A methionine near the end of a helix lies at the heart of this site on a tail fiber protein from Pseudomonadota. Nonpolar side chains line the helix before it, and beyond it the chain runs out into a loop with exposed backbone.

The target sequence is: MTAETQSPATSTGTSRFSDPIELVEPIVRGETQITSLILRKPKAGELRGLTLQDLLTTDVSTIITLVPRISDPILTDVEARDLDPADLAQIGGAIRGFFLTPAERALIERMTSGEPVSVN

The starting minibinder, 67 residues long, is: SEIRRALEEMSLESLDNLSHDSAFLLRQAIRKLRKGEPDPERNSIIAGNLSGMIAEIAKVLAEIAAQ

The two are predicted to dock like this:
Amino acid sequence: MTAETQSPATSTGTSRFSDPIELVEPIVRGETQITSLILRKPKAGELRGLTLQDLLTTDVSTIITLVPRISDPILTDVEARDLDPADLAQIGGAIRGFFLTPAERALIERMTSGEPVSVN
Amino acid sequence: SEIRRALEEMSLESLDNLSHDSAFLLRQAIRKLRKGEPDPERNSIIAGNLSGMIAEIAKVLAEIAAQ
């Protein structure tokens, strides 16, 4: 298998991964720090104990619970609870995007392609 | 337009989802412009597209409410 030709999870247009989320407040780990995160689309088992309604409404407790299950680098529960509110809001928005239908996603992908689109 | 026709065929739930996600992505495009990330023309185009779609969704919703 050639990794360069079969990386749909990281390619443009895939819904498998978020764009990088640059943290307003970096997470400090000793002498290093995490300045950005990528989120992965959760699998059903990773949503256990959570409701779709809470995810779609950006429920804070739900977002904090989900982040350690899907983030890269993997955050601890403590690190997730300590996220800056602005970072939490960005993360919630990225998570919400994983739940678009194919038709909704197609429109979003056209709007974000980088080419002007006539909407009306 | 093609986009307007697609929006007219969508459920209220889909229009709500698109509106919310477009607003989120619009904020991300603006953040990239403020931070001086590469390709500011591309991010400006994306912001314009998303702003236009949000406005068009609002028009579709207003037409539904008038029925």

That methionine, the target's Met111, meets the binder's first and third helices, which also touch the loop from Gly114 to Asn120. The binder's second helix lies across the target from Gln90 to Ile108. All structures and effects on binding described here come from computation, not experiment. Each round alters the current lead, the best design up to that point.

Round 1 makes the changes I3M/H20G. The binder's Ile3, in the first helix, nestles among the target's Leu107, Met111, Val117 and Val119, while His20, in the second, hydrogen-bonds to the target's Arg96. Predicted binding goes down sharply. The variant cannot be placed reliably on the target, so a poorer fit at position 3 and a helix loosened by glycine are only plausible causes.

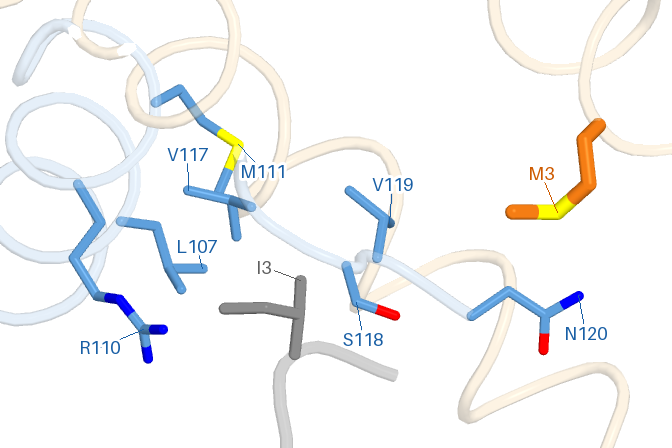
I3M laid onto the earlier design's pose near target Leu107, Met111, Val117 and Val119, with the old side chain gray, the new one orange and the target's residues blue. Each close-up shows one of several predicted models, with close polar atoms joined by dashes; the text goes by what most predictions agree on, which may be fewer bonds.

Round 2 brings F24Y/R27D to the second helix. Phe24 rests against the target's Gln90, Gly93 and Ala94, and Arg27 has no lasting partner. The computed outcome for engagement of the target is an improvement, and the variant becomes the current lead. Tyr24 keeps the ring's contacts and adds a hydrogen bond to the backbone of Gln90. Asp27 stays clear of the target, which makes the hydroxyl the likelier contributor, though the changes are not separated.

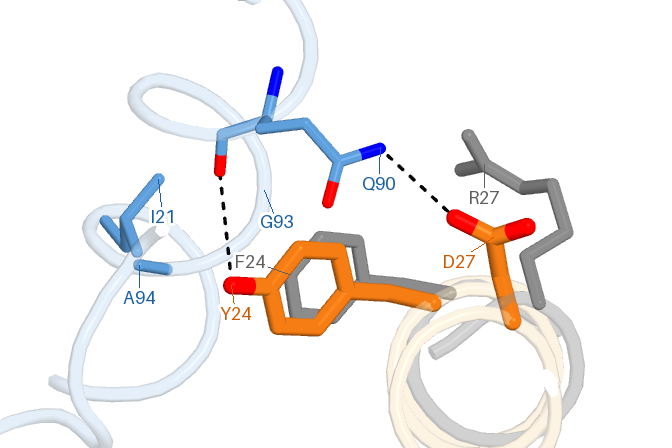
F24Y/R27D with target Ile21, Gln90, Gly93 and Ala94.

Round 3 tries L18K/D21F on the same helix. Leu18 touches the target's Glu104, Leu107 and Ile108, and Asp21 its Leu100 and Ile108. The pair is predicted to make a far looser binder than the current lead. No dependable complex emerges, but lysine would carry a charge into a largely nonpolar patch, probably at a high cost in lost hydration.

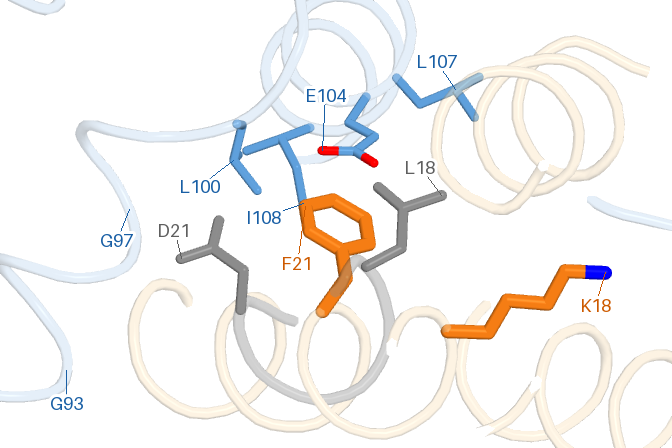
L18K/D21F laid onto the earlier design's pose, with target Leu100, Glu104, Leu107 and Ile108.

Round 4 concerns the binder's Tyr24, lying over the target's Gln90, Gly93 and Ala94, and Lys35, which grazes the target's Glu22. If we introduce Y24Q/K35H, we see much looser binding in the model. Neither new residue holds a contact, and the binder's Asp21 parts from the target's Leu100. Glycine and alanine leave a flat stretch of helix that a ring probably covers better than a flexible amide side chain.

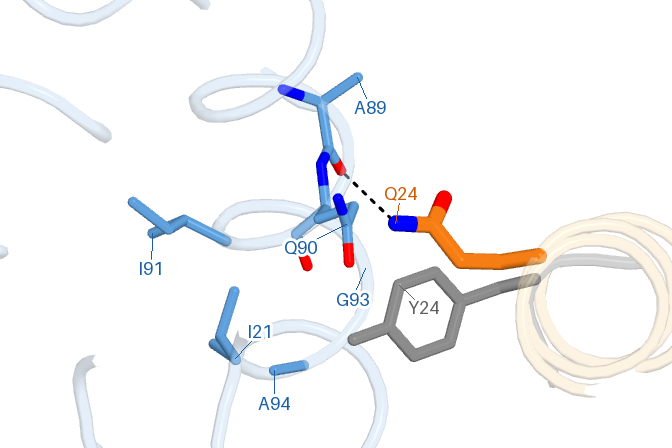
Y24Q beside target Gln90, Gly93 and Ala94.

In round 5, S14R/N49V replaces two polar residues. Ser14, in the second helix, hydrogen-bonds to the target's Glu104, and Asn49, in the third, to the target's backbone at Met111, Glu115 and Val117. The prediction is a much worse binder, with no trustworthy placement. Valine's side chain cannot make those backbone bonds, and arginine may crowd the space serine occupies, so either could be responsible.

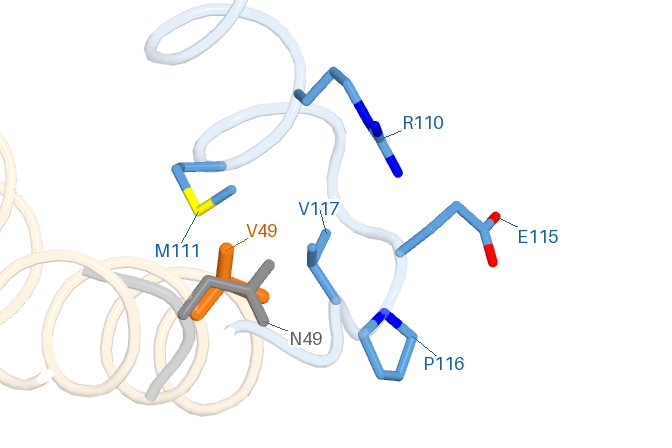
N49V laid onto the earlier design's pose, with target Met111, Glu115, Pro116 and Val117.

Round 6 applies Y24F/K35M, removing the hydroxyl that bonds to the target's Gln90 backbone and the lysine that brushes its Glu22. Computed binding goes down. Phe24 still covers Gln90, Gly93 and Ala94, Met35 finds no partner, and the binder's Asn17 gains a hydrogen bond to the target's Arg96. The loss is milder than in round 4, suggesting that both ring and hydroxyl help, although position 35 changes each time.

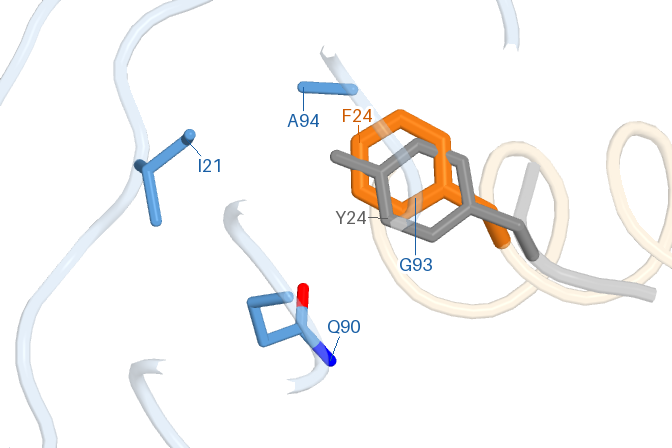
Y24F against target Ile21, Gln90, Gly93 and Ala94.

Round 7 moves to the third helix with R42M/E56D. Arg42 hydrogen-bonds to the target's backbone at Thr112 and Ser113 and touches Gly114, while Glu56 lies against the target's Val119 and Asn120. The modelled outcome for engagement is a loss. Met42 retains only Gly114, Asp56 loses touch, and the binder's Ser1 gives up its bond to the Asn120 backbone. Methionine lacks arginine's donors and aspartate lacks glutamate's reach, and both shortcomings may count.

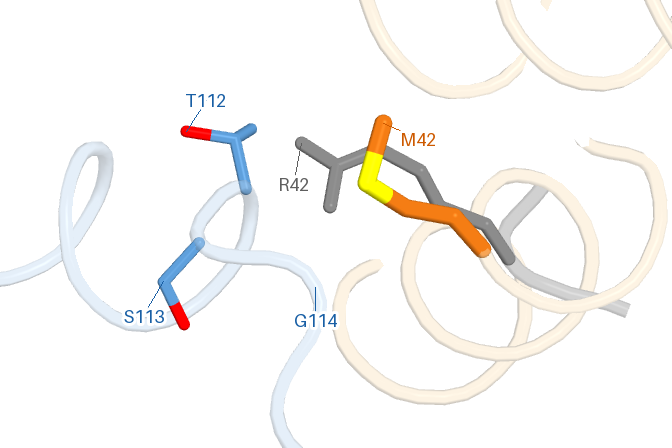
R42M next to target Thr112, Ser113 and Gly114.

Round 8 tests D27H/I45K. Asp27 makes no regular contact, whereas Ile45, in the third helix, sits on the target's Gly114, Glu115 and Pro116. These changes are expected to make a looser binder than the current lead. His27 gains a hydrogen bond to the target's Gln90, but Lys45 keeps only Pro116. The target's Glu22 now touches the binder's Arg31 and lies near its Glu37. Thinner packing on the loop and repulsion between the glutamates may outweigh the gains.

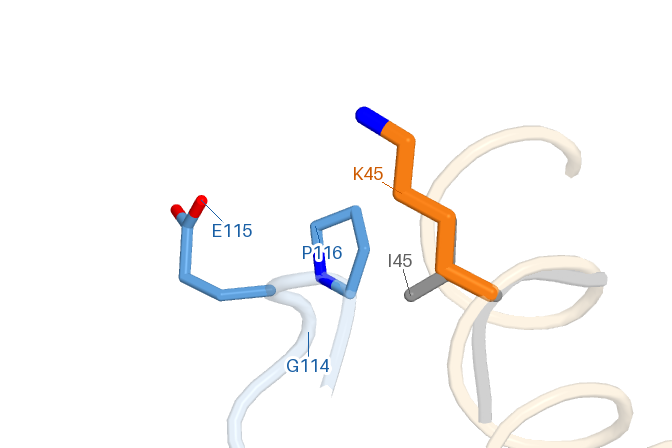
I45K over target Gly114, Glu115 and Pro116.

Round 9 takes the binder's Ile3, surrounded by the target's Leu107, Arg110, Met111, Val117 and Val119, and the binder's Glu56, beside target Val119 and Asn120. If we introduce I3L/E56L, predicted binding holds about steady, and the current lead stays. Leu3 reaches only Met111 and Val119, and Leu56 skims Val119. The binder also loses Ser1's bond to the Val119 backbone and Glu2's salt bridge to Arg110. The contacts do not explain why this costs so little.

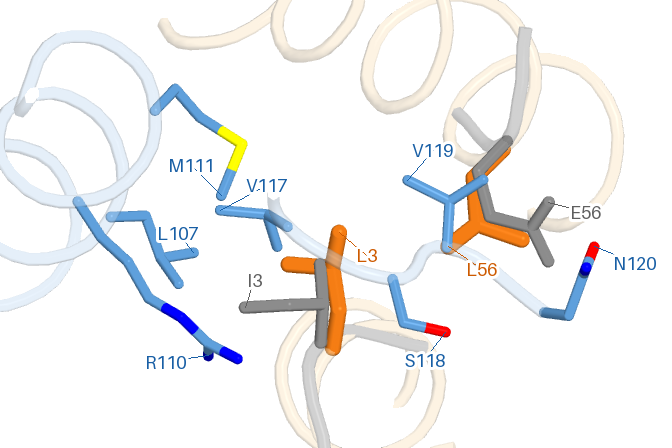
I3L/E56L among target Leu107, Arg110, Met111, Val119 and Asn120.

Round 10 makes H20S/K35N in the second helix, where His20 leans on the target's Arg96 and Lys35 just reaches its Glu22. By computation, this is a much worse binder. Ser20 scarcely meets Arg96, and Asn35 has no stable contact. Histidine's ring may give the arginine a surface that neither serine nor glycine offers, though the drop is large for the contacts lost.

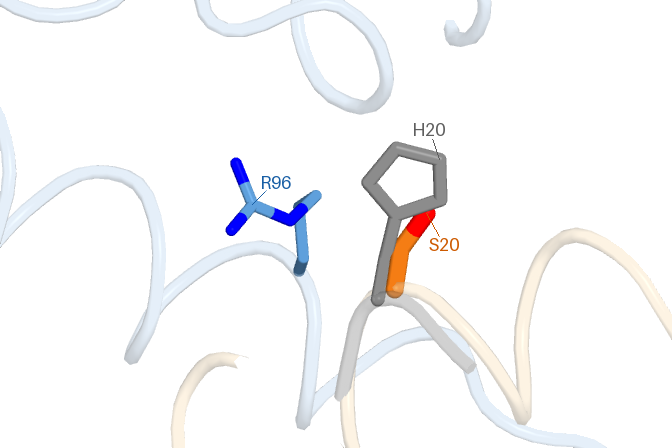
H20S facing target Arg96.

Round 11 pairs I3E/D27L, replacing the isoleucine set among the target's Leu107, Met111, Val117 and Val119, and an aspartate with no settled contact. Predicted binding goes down steeply, and the binder's position becomes uncertain. A carboxylate among nonpolar side chains is the likelier cause, but Leu27 cannot be excluded.

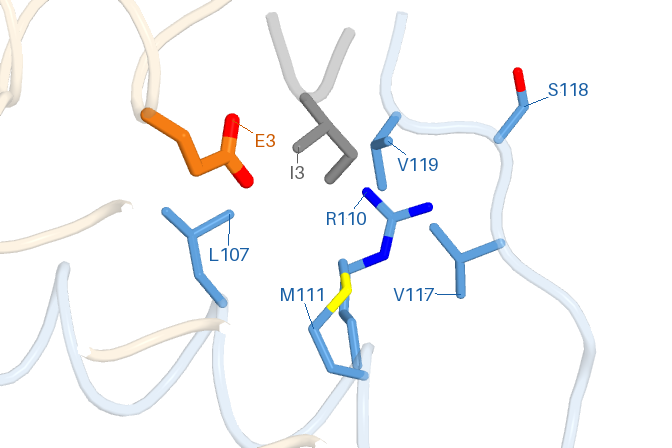
I3E laid onto the earlier design's pose, with target Leu107, Met111, Val117 and Val119.

Round 12 tries L18K/D21S, at the leucine touching the target's Glu104, Leu107 and Ile108 and the aspartate touching its Leu100 and Ile108. The computed outcome for engagement is a large loss, with no reliable structure to inspect. Lys18 fares badly with either a large or a small residue at binder position 21, which points to the lysine without isolating it.

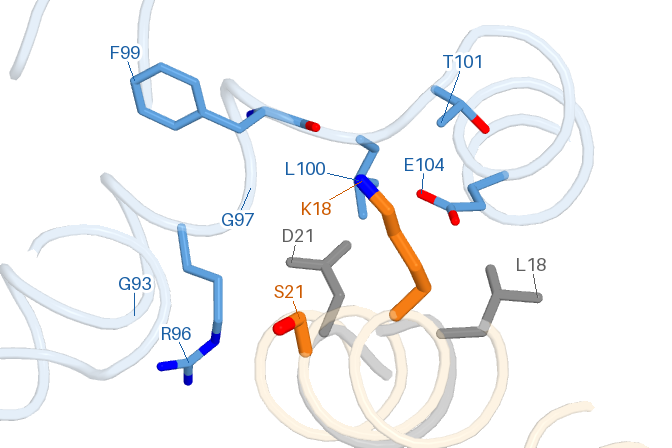
L18K/D21S laid onto the earlier design's pose, with target Arg96, Gly97, Leu100 and Glu104.

Round 13 introduces D21Y/M53F. Asp21 adjoins the target's Leu100 and Ile108, and Met53, in the third helix, meets its Met111. The pair is predicted to make a tighter binder and is carried into the current lead. Tyr21 keeps the old contacts and extends over the target's Gly93, Arg96 and Gly97, while Phe53 adds its Leu107 and Val119. The binder's Ala6 takes over from Leu18 against target Leu107, and its Asn17 bonds to Arg96. Either ring could help by covering more surface, and the tyrosine also removes a charge from nonpolar surroundings.

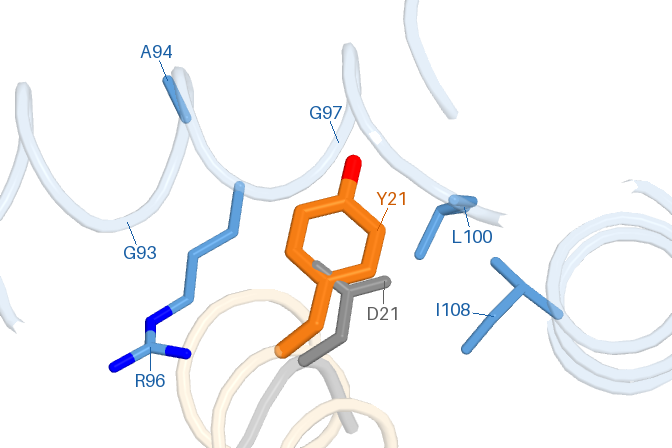
D21Y with target Gly93, Arg96, Gly97, Leu100 and Ile108.

Round 14 involves Met10, in a binder loop against the target's Ala103 and Leu107, and Ile45, on the target's Gly114, Glu115 and Pro116. With M10S/I45V, we see roughly steady binding in the model, and neither change is kept. Val45 preserves the isoleucine's contacts, perhaps because it too is branched and nonpolar. Ser10 disengages, and the binder's Ile3, Asn17 and Arg42 lose their links to target Val117, Arg96 and Ser113, respectively, apparently at little cost.

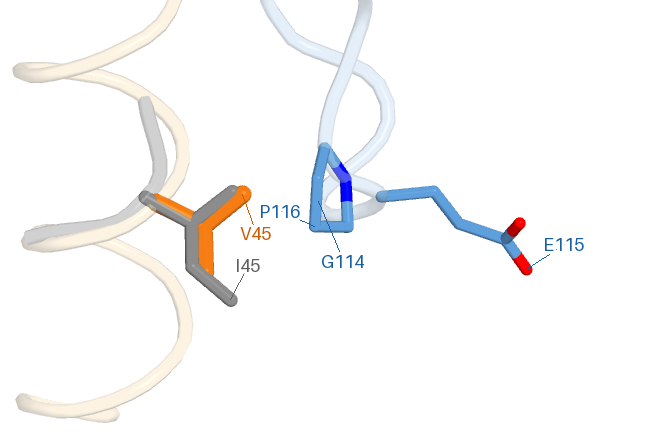
I45V beside target Gly114, Glu115 and Pro116.

Round 15 places I46T/L50M in the third helix, where Ile46 touches the target's Thr112 and Leu50 its Met111. The prediction is a roughly neutral change, leaving the current lead in place. Thr46 has only glancing contact with Met111 and Thr112, while Met50 still meets Met111. Methionine seems an adequate substitute for leucine here, and position 46 may contribute little.

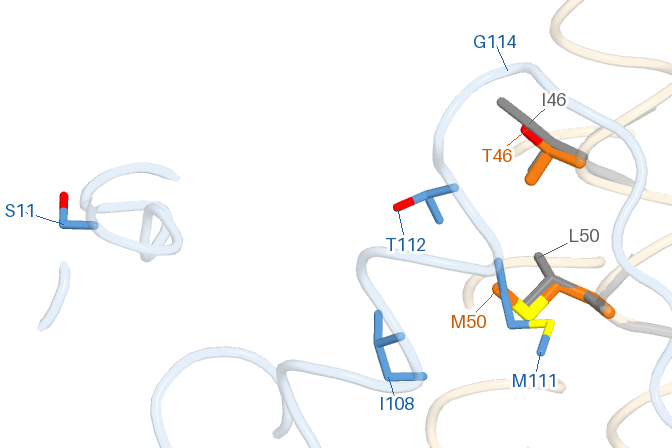
I46T/L50M near target Ile108, Met111, Thr112 and Gly114.

Round 16 makes N49T/F53Y. Asn49 bonds to the target's backbone at Met111, Glu115 and Val117, and Phe53 contacts its Leu107, Met111 and Val119. Computed binding goes far down. Both new residues touch only Met111. The binder's Ile3 slips off Met111 and Val119, and its Ser1 loses the bond to Val119. Threonine is probably too short to reproduce the amide's bonds, and the tyrosine hydroxyl may sit poorly among nonpolar neighbours.

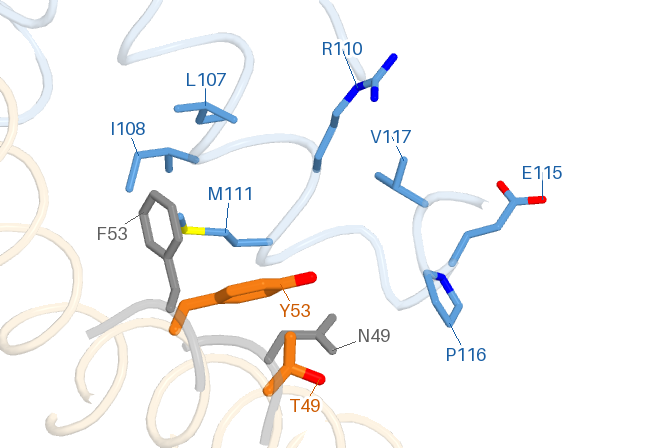
N49T/F53Y with target Leu107, Met111, Glu115, Pro116 and Val117.

Round 17 combines N17R/F53M. Asn17, in the second helix, hydrogen-bonds to the target's Arg96 and Glu104, while Phe53 lies against its Leu107, Met111 and Val119. The prediction is a better binder, which becomes the current lead. Arg17 forms a salt bridge with Glu104 and reaches the target's Leu56. Met53 touches only Met111. Elsewhere the binder's Ile3 and Arg4 gain contact with target Leu107 and Asn120, respectively, as its Ala6 and Asp27 let go of Leu107 and Gln90. The salt bridge plausibly helps, though the restored methionine may share the credit.

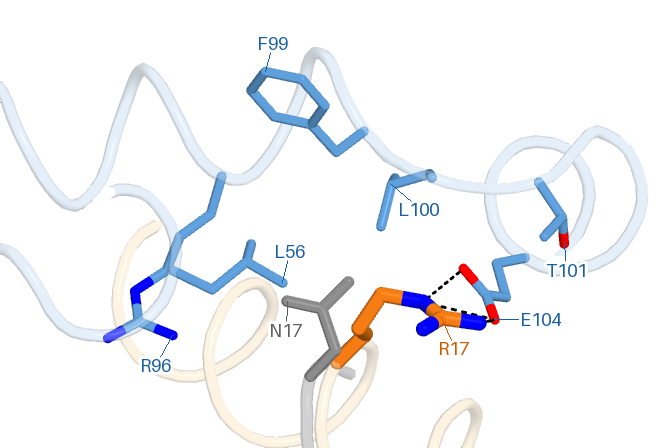
N17R with target Leu56, Arg96 and Glu104.

The best design overall carries N17R/D21Y/F24Y/R27D. It is predicted to bind far better than the start, and its interface is modelled with confidence.

Its sequence is: SEIRRALEEMSLESLDRLSHYSAYLLDQAIRKLRKGEPDPERNSIIAGNLSGMIAEIAKVLAEIAAQ

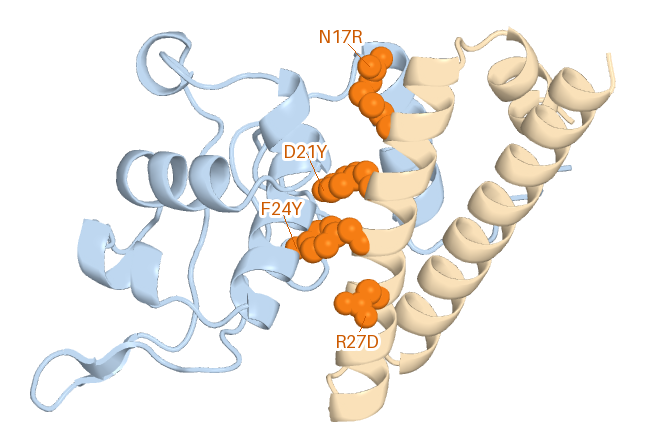
The whole final complex, with the target pale blue, the binder pale orange and the side chains that differ from the start as orange spheres.

Around the target's Leu107, Ile108 and Met111, the predictions favor nonpolar binder residues: isoleucine at position 3, where leucine appears tolerable, leucine at 18, leucine or methionine at 50, and methionine or phenylalanine at 53. Over the target's Gly93 and Gly97 they favor tyrosines at binder positions 21 and 24. The ring at 24 is the more constant feature, since its hydrogen bond is absent from the final model. Nearby, the binder's His20 suits the target's Arg96, and its Ser14 and Arg17 suit Glu104.

Along the target's loop, the predictions favor side chains that bond to backbone, namely the binder's Asn49 and Arg42, with a branched nonpolar residue at 45. Binder positions 10 and 46 look more forgiving. With the caution that every change is tested in a pair, the predictions argue against charge at 3, 18 or 45, against giving up the rings at 20 and 24, and against replacing the amide at 49.